The target is a bacterial ASCH domain-containing protein, possibly just one domain of a longer chain. The site is a patch where the end of a helix runs into a loop, flanked by a second short helix and a stretch of loop nearer the C-terminus. The binder is a 121-residue nanobody, numbered straight along its chain rather than by an antibody scheme. Every structure and every verdict on binding here comes from computation, with no experiment behind it.

Target sequence: MKKYPAISIVSPNGENIARGIKTIEVRSWKPTIDLNTDLVIVENEIFLRGLGQTDPNARAVAIVKIRNIREFTEDDIQAACASYWQEGYYSWELYDIRPLSTKPKVMAKRGIYEVSI

Starting nanobody: QVQLQESGGGLVQAGGSLRLSCAASGRTDSIFYMGWFRQAPGKEREFVAAIFSRNDSTNYADSVKGRFTISRDNAKNTVYLQMNSLKPEDTAVYYCAARALTSTGRNRLYWGQGTQVTVSS

Co-folded model of the target and the binder:
């Protein structure tokens, strides 16, 4: 098993990344990991609202890399699978998308955390 | 700036096979993803299969796993969808999709015009 940084994305947007439909992740914060580093996409079923809240039924669905981080714009809505645009958000441009066919079970957490898969 | 042309659709009896092709033209050197979607009358377009050009990873909808195979040729400008053990439920217009960088470096999803597949019982 290998250790990776991970982020959680609520269903169905993790699968949308694995399917090539979504190539931009939108957050109000910038990632602390280096660009071009492997990042695991964990898909969970529920929004993790509180500090320490987890989802034990999540699955790792893809490994990606981040190419660039820039301001979220209305042109990004389709690629982000977003419902609307809002000022103050960042677009994380994803590339080197590798779907995980085994979809190993992991515990989803907030922010960037570590998983072994 | 990327054009996609599907071919290979048609009428086939249940249990039969078809092979769809999608040829990309234009600015094809920036394509990093090609895939297939389908849309049956009265339904939303749904994912079928995809291939990522950097790593040749594939992904399939559960409804087609084991029956459909996506592949590409060595030039990376054409993808195929081999469809075996076809069912009437596979009847749809099949669309090729590609992701490529635009001239400004943005990521854009391009669509073909579609090819009809009809599976009779």
């Amino acid at each position: 098993m290998k250790k990776y940084p991970a982020i959680s994305i609520v269903s169905p947007n993790g699968e949308n990344i694995a399917r090539g439909i979504k190539t931009i992740e939108v957050r109000s914060w910038k990632p602390t990991i280096d660009l071009n580093t492997d990042l695991v996409i964990v898909e969970n079923e529920i929004f993790l609202r509180g500090l320490g809240q987890t989802d034990p039924n999540a699955r790792a669905v893809a490994i990606v890399k981040i190419r660039n981080i820039r301001e979220f714009t209305e042109d990004d809505i389709q690629a982000a699978c977003a419902s609307y645009w809002q000022e103050g958000y960042y677009s994380w441009e994803l590339y080197d998308i590798r779907p995980l066919s085994t979809k190993p079970k992991v515990m989803a957490k907030r922010g960037i955390y570590e998983v072994s898969i | 700036q990327v054009q996609l042309q599907e071919s290979g659709g048609g009428l086939v009896q249940a249990g039969g096979s078809l092979r769809l092709s999608c040829a990309a033209s234009g600015r094809t050197d920036s394509i990093f993803y090609m895939g297939w979607f389908r849309q049956a009358p009265g339904k939303e377009r749904e994912f079928v299969a995809a291939i990522f050009s950097r790593n040749d990873s594939t992904n399939y909808a559960d409804s087609v796993k084991g029956r459909f195979t996506i592949s590409r040729d060595n030039a990376k400008n054409t993808v195929y969808l081999q469809m075996n053990s076809l069912k009437p439920e596979d009847t749809a217009v099949y669309y090729c999709a590609a992701r490529a960088l635009t001239s400004t470096g943005r990521n854009r999803l391009y669509w073909g015009q579609g090819t009809q597949v009809t599976v009779s019982s």

In the starting model, the nanobody's Tyr33, Phe52 and Asn59 gather around target residues Ala18 to Gly20, with framework residues Phe37 and Phe47 against the target's Ile21 and Arg19. CDR2 also reaches the target's Asp96 to Pro99, while CDR3 meets Gly20, Ile21, Thr23, Asp76 and Gln78. Each design is made from the incumbent, the best so far, and compared with it.

The first design, Thr104→Ser in CDR3, ranks about the same. Neither side chain keeps a steady contact with the target, so losing a methyl group probably changes little. Thr104 stays.

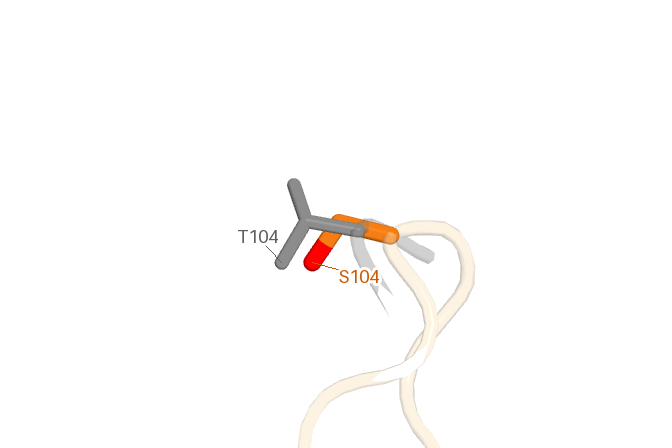
Thr104→Ser, with no target residue near enough to draw; close-ups show the old side chain in gray, the new in orange and target residues in blue. Here and below, any dashes link polar atoms that lie close in one sampled model; the text goes by what most predictions agree on, which may be fewer bonds.

Asn55→Met in CDR2, together with Leu109→Asp in CDR3, ranks far worse. Asn55 hydrogen-bonds to the target's Asp96 and the backbone of Ile97 and rests against Arg98, whereas Leu109 only grazes Gln78. Methionine cannot reproduce the amide's bonds, and aspartate puts a charge in place of a hydrocarbon. The complex cannot be modelled reliably, and either mutation could be responsible.

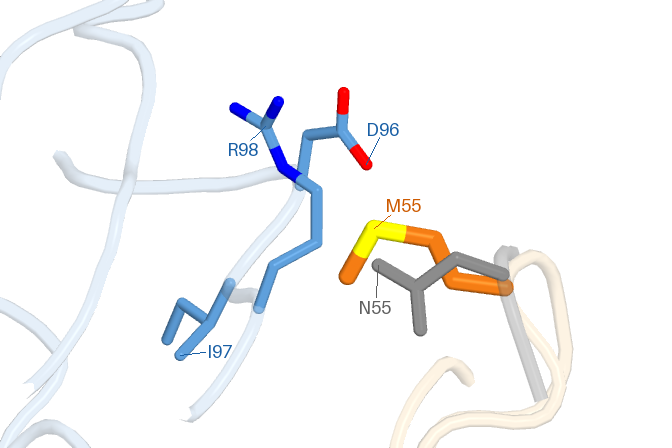
Asn55→Met laid onto the earlier design's pose, beside target Asp96, Ile97 and Arg98.

Pairing Asn55→Phe with Arg99→Lys in CDR3 also ranks far worse, with no dependable placement. The amide at 55 is gone again, and so is the guanidinium that bonds to the target's Gln78 and the backbone of Gly20 and Ile21. Lysine keeps the charge, but its single amino group is unlikely to span so many acceptors.

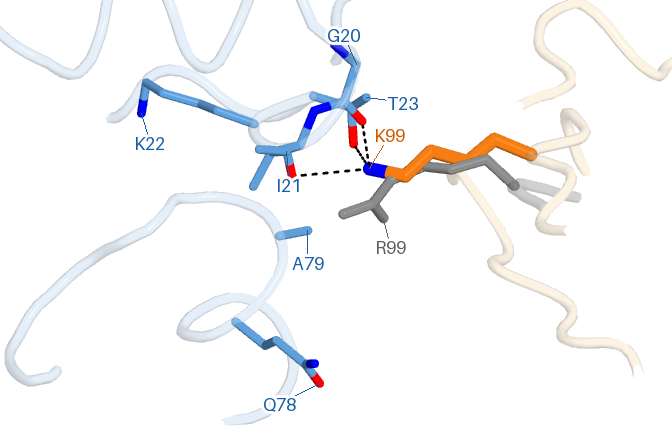
Arg99→Lys among target Gly20 to Thr23, Gln78 and Ala79.

With Tyr33→Ile in CDR1 and Phe52→Asp in CDR2, the nanobody ranks far worse. Tyr33 bonds to the backbone of the target's Arg19 and lies against Arg19 and Gly20, while Phe52 covers Gly20, Ile97 and Pro99. The model finds no convincing arrangement without the two rings, plausibly because isoleucine cannot make that bond and a carboxylate is costly to bury on a nonpolar surface.

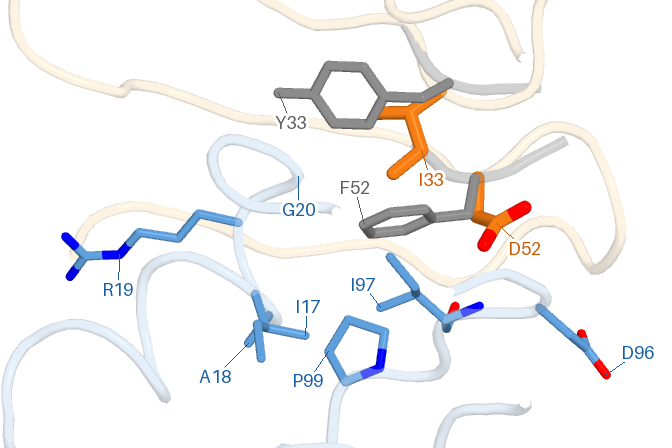
Phe52→Asp and Tyr33→Ile laid onto the earlier design's pose, near target Ile17 to Gly20, Ile97 and Pro99.

Tyr33→Trp with Phe52→Tyr ranks far worse too. Both positions remain aromatic, yet the binding mode is uncertain. Each side chain grows, and since both meet the target's Gly20, there may be too little room for one or both.

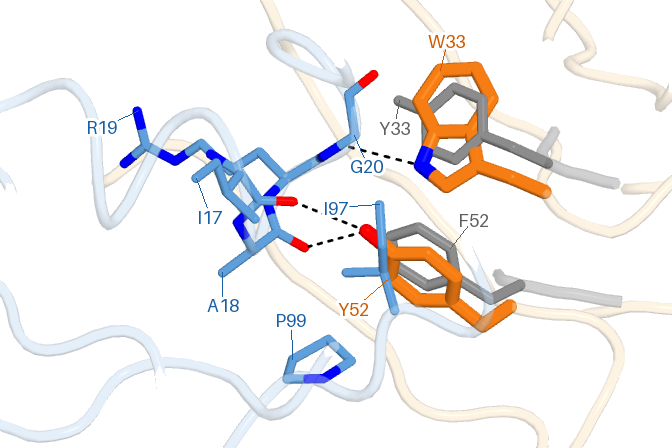
Phe52→Tyr and Tyr33→Trp, with target Ile17 to Gly20, Ile97 and Pro99.

Tyr33→Trp alone ranks better and becomes the incumbent. Tryptophan keeps the bond to the backbone of the target's Arg19 and the contact with Gly20, though it no longer stacks against Arg19. Nearby, the nanobody's Phe47 gains the target's Ile21, Ser57 gains Pro99 and Asn59 shifts from Pro99 to Arg19, while Asn55 loses both hydrogen bonds. That mixed exchange does not clearly explain the gain. It does point to Phe52→Tyr as the liability in the previous design, at least alongside Trp33.

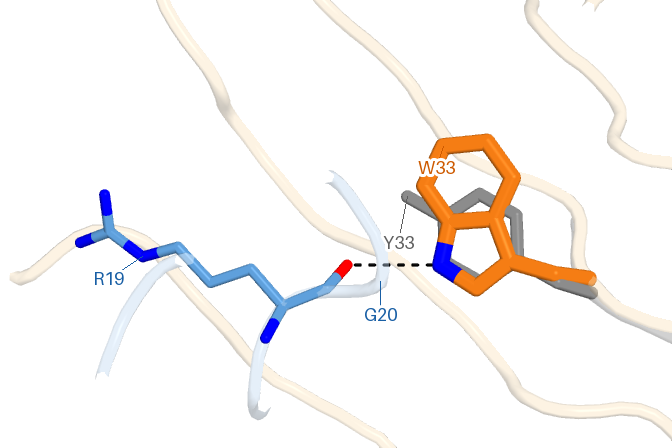
Tyr33→Trp beside target Arg19 and Gly20.

Two CDR2 mutations, Ala50→Trp and Phe52→Trp, give a design that ranks far worse. In the incumbent, Ala50 just brushes the target's Arg19, and Phe52 fits against Ala18, Gly20, Ile97 and Pro99. Two more indoles near Trp33 probably overfill this space, and no trustworthy complex emerges.

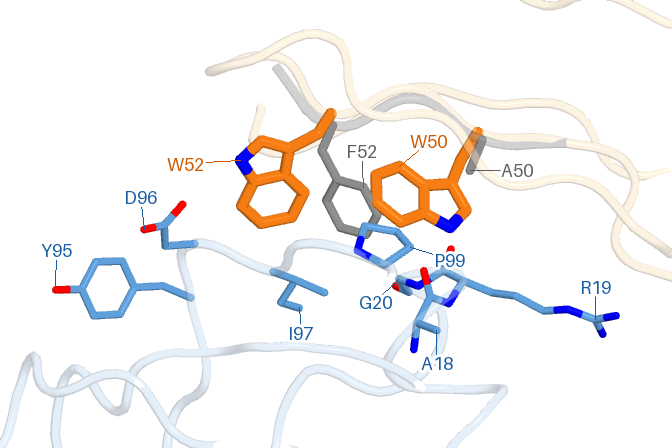
Phe52→Trp and Ala50→Trp laid onto the earlier design's pose, near target Ala18 to Gly20 and Tyr95 to Ile97.

Phe52→Val combined with Thr58→Leu, also in CDR2, ranks far worse and leaves the docking unresolved. Thr58 has only a glancing contact with the target's Pro99, so suspicion falls on valine, which seems too short to cover what the ring did. The pair cannot be separated, however.

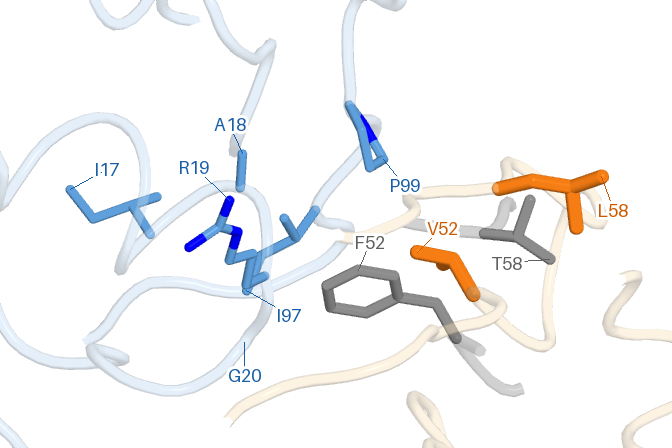
Phe52→Val and Thr58→Leu, with target Ile17 to Gly20, Ile97 and Pro99.

The design carrying Phe52→Leu and Ser57→Phe ranks far worse. Both original residues lie against the target's Pro99, and the variant has no reliable position. Leucine is hydrophobic but lacks a flat face, and a ring at 57 may crowd the proline rather than make up the loss.

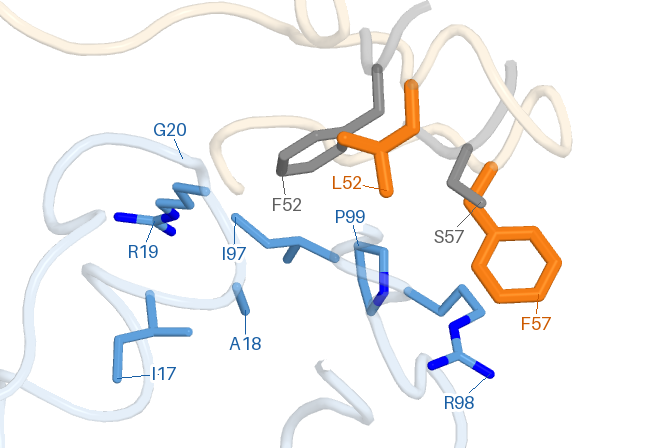
Phe52→Leu and Ser57→Phe, with target Ile17 to Gly20 and Ile97 to Pro99.

Next come Arg54→Ile and Asn59→Gly in CDR2, which together rank far worse. Arg54 forms a salt bridge with the target's Asp96, albeit close to the like charge of Lys65, and isoleucine hardly reaches Asp96. Glycine gives up Asn59's bond to the backbone of the target's Ala18 and its contact with Arg19, and may loosen the strand. The nanobody's Arg99 also loses its bond to Gln78. Several polar links go at once, so the blame cannot be assigned.

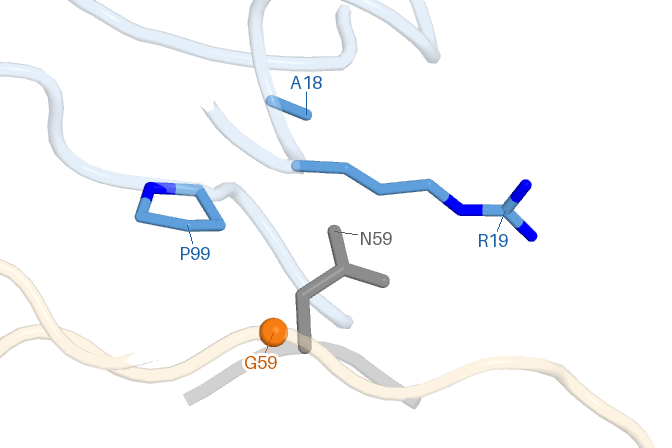
Asn59→Gly near target Ala18, Arg19 and Pro99.

In CDR3, Asn107→Asp with Arg108→Ile ranks better, and both mutations are carried forward. Aspartate keeps the hydrogen bond to the target's Thr23, and position 108 has no steady contact before or after. Elsewhere, the nanobody's Phe32 settles against Thr23, Asn55 recovers its bond to the Ile97 backbone, and Arg99 trades a bond to the Gly20 backbone for one to Thr23. A carboxylate is a good acceptor for a threonine hydroxyl, and less positive charge may steady this arginine-rich loop, but neither mutation is tested alone.

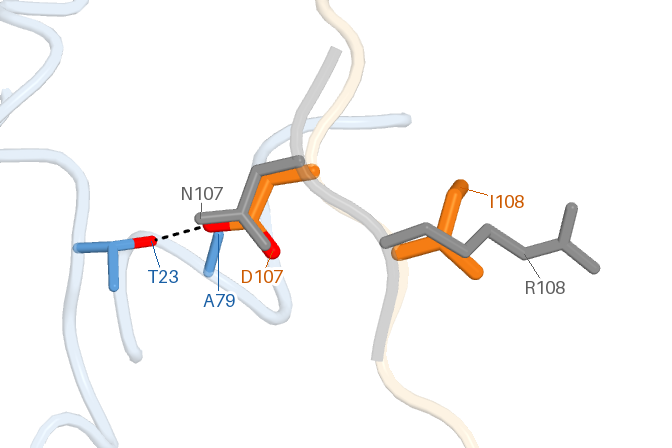
Asn107→Asp and Arg108→Ile, with target Thr23 and Ala79.

Phe52→Tyr with Ser57→Trp ranks far worse than this new incumbent. The model cannot place it with any assurance. As before, a hydroxyl is added to the ring that sits on the target's Ala18, Gly20, Ile97 and Pro99, and a bulky neighbour at 57 may add to the crowding at Pro99.

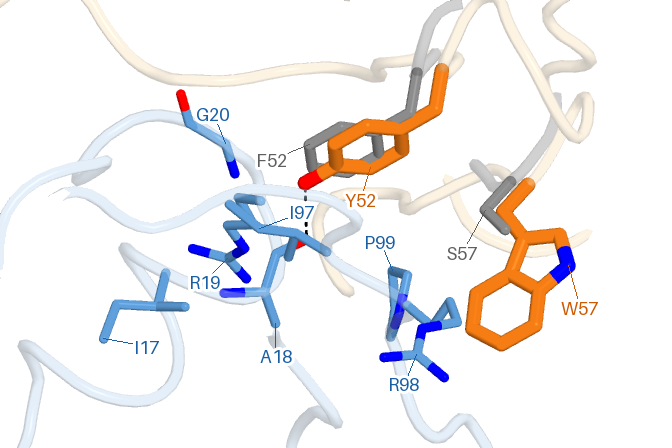
Phe52→Tyr and Ser57→Trp, with target Ile17 to Gly20 and Ile97 to Pro99.

On its own, Phe52→Trp ranks worse. The indole still covers the target's Gly20, Ile97 and Pro99, and even donates a hydrogen bond to the backbone of Ala18. But the nanobody's Phe32 leaves Thr23, Asn55 loses its bond to Ile97, and Asn59 loses one it had been making to Glu15. The larger ring appears to fit only by displacing other contacts.

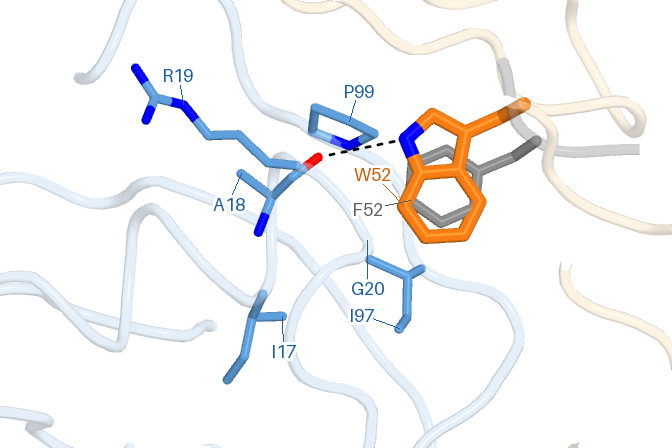
Phe52→Trp among target Ile17 to Gly20, Ile97 and Pro99.

Reverting with Trp33→Tyr while adding Arg54→Ser ranks better, giving the next incumbent. Tyrosine keeps the backbone bond and again lies against both Arg19 and Gly20 of the target. The nanobody's Asn59 returns to Pro99, while the contacts of Phe47 with Ile21, Phe52 with Ala18 and Ser57 with Pro99 lapse. Serine has no steady contact, so the Asp96 salt bridge disappears along with the likely repulsion from Lys65. Since tryptophan beat tyrosine earlier, the gain may come from position 54, though the background has changed and this remains an inference. The salt bridge, at least, is dispensable here.

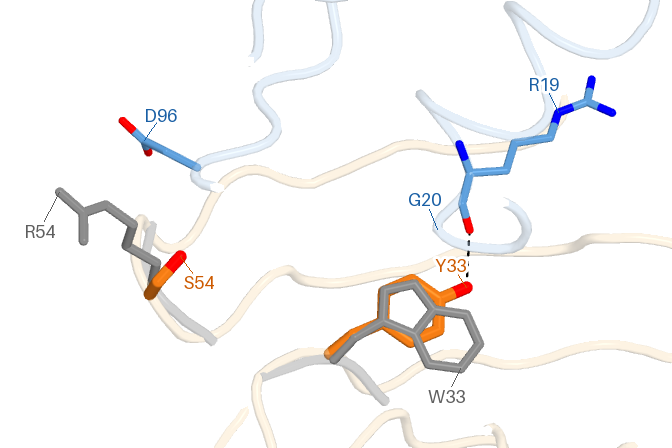
Trp33→Tyr and Arg54→Ser, with target Arg19, Gly20 and Asp96.

Ala50→Thr, a single mutation, ranks far worse. Threonine presses against the target's Arg19 where alanine only skimmed it, and the nanobody's Arg99 gains contact with Ala79. Those added contacts do not account for the drop. Possibly a branched, polar side chain is awkward in this tight spot, which would be consistent with the earlier design containing Trp50.

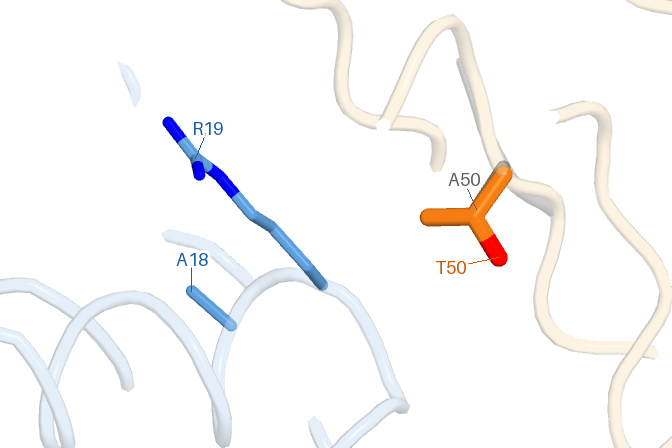
Ala50→Thr beside target Ala18 and Arg19.

Arg106→Lys and Leu109→Lys, both in CDR3, produce a design that ranks far worse. In the incumbent, Arg106 rests against the target's Asp75 and Leu109 against Gln78. Lys106 scarcely meets Asp75, and Lys109 holds no steady contact. The nanobody's Arg99 loses its bond to Gln78 and Asn55 loses those to Asp96 and Ile97, while new bonds form from Ser54 to Asp96 and from Arg99 to the Gly20 backbone. The flexible lysines seem to release CDR3 from the short helix, though their separate shares are unknown.

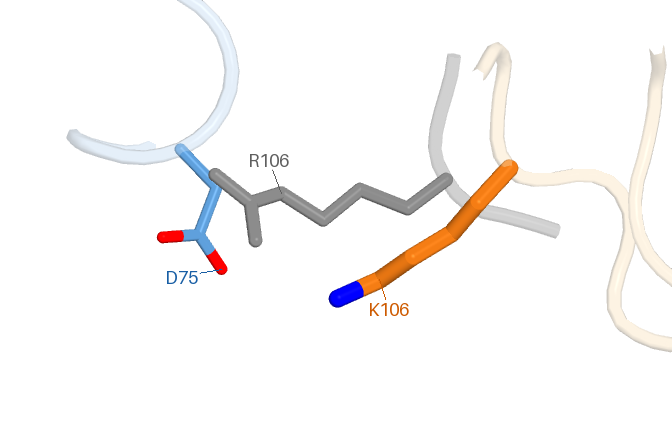
Arg106→Lys beside target Asp75.

The best design overall is therefore the one that emerged from Trp33→Tyr and Arg54→Ser. It differs from the start by Arg54→Ser, Asn107→Asp and Arg108→Ile, ranks far better than the start, and has a confidently predicted interface.

Final nanobody: QVQLQESGGGLVQAGGSLRLSCAASGRTDSIFYMGWFRQAPGKEREFVAAIFSSNDSTNYADSVKGRFTISRDNAKNTVYLQMNSLKPEDTAVYYCAARALTSTGRDILYWGQGTQVTVSS

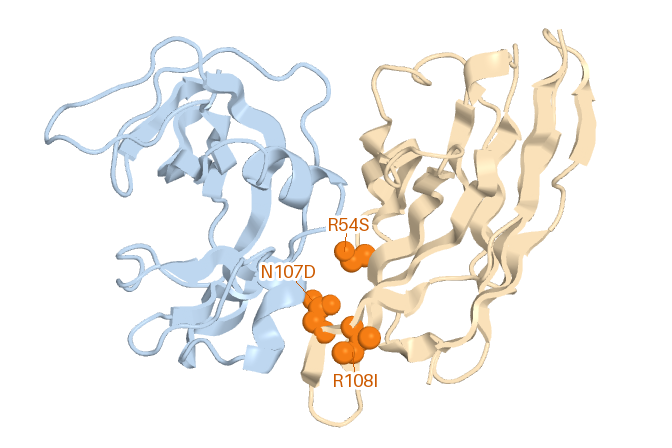
The whole final complex, with the target in pale blue, the nanobody in pale orange and the side chains that differ from the start as orange spheres.

The predictions favor a binder that covers the target's Ala18 to Ile21 with aromatic rings and bonds to its exposed backbone. Phenylalanine at 52 is the best-supported choice for bridging Gly20, Ile97 and Pro99, since every design that replaces it ranks worse. Position 33 suits an aromatic hydrogen-bond donor, tyrosine or tryptophan, for the Arg19 backbone, and position 50 is best left as alanine. Framework residues Phe37 and Phe47, never varied, complete the cover over Ile21 and Arg19.

Around this core, the favored design keeps Asn55 for the target's Asp96 and Ile97, Asn59 for Ala18, and Arg99 for Ile21, Thr23 and Gln78. It offers Thr23 an acceptor, Asp107, and lays Arg106 and Leu109 against Asp75 and Gln78. These preferences are less certain because they rest on paired mutations, as does the benefit of dropping the arginines at 54 and 108. The models argue against extra bulk at 50 and 52, and probably at 57, against stripping the amides from 55 and 59, and against treating lysine as a stand-in for arginine at 99 or 106.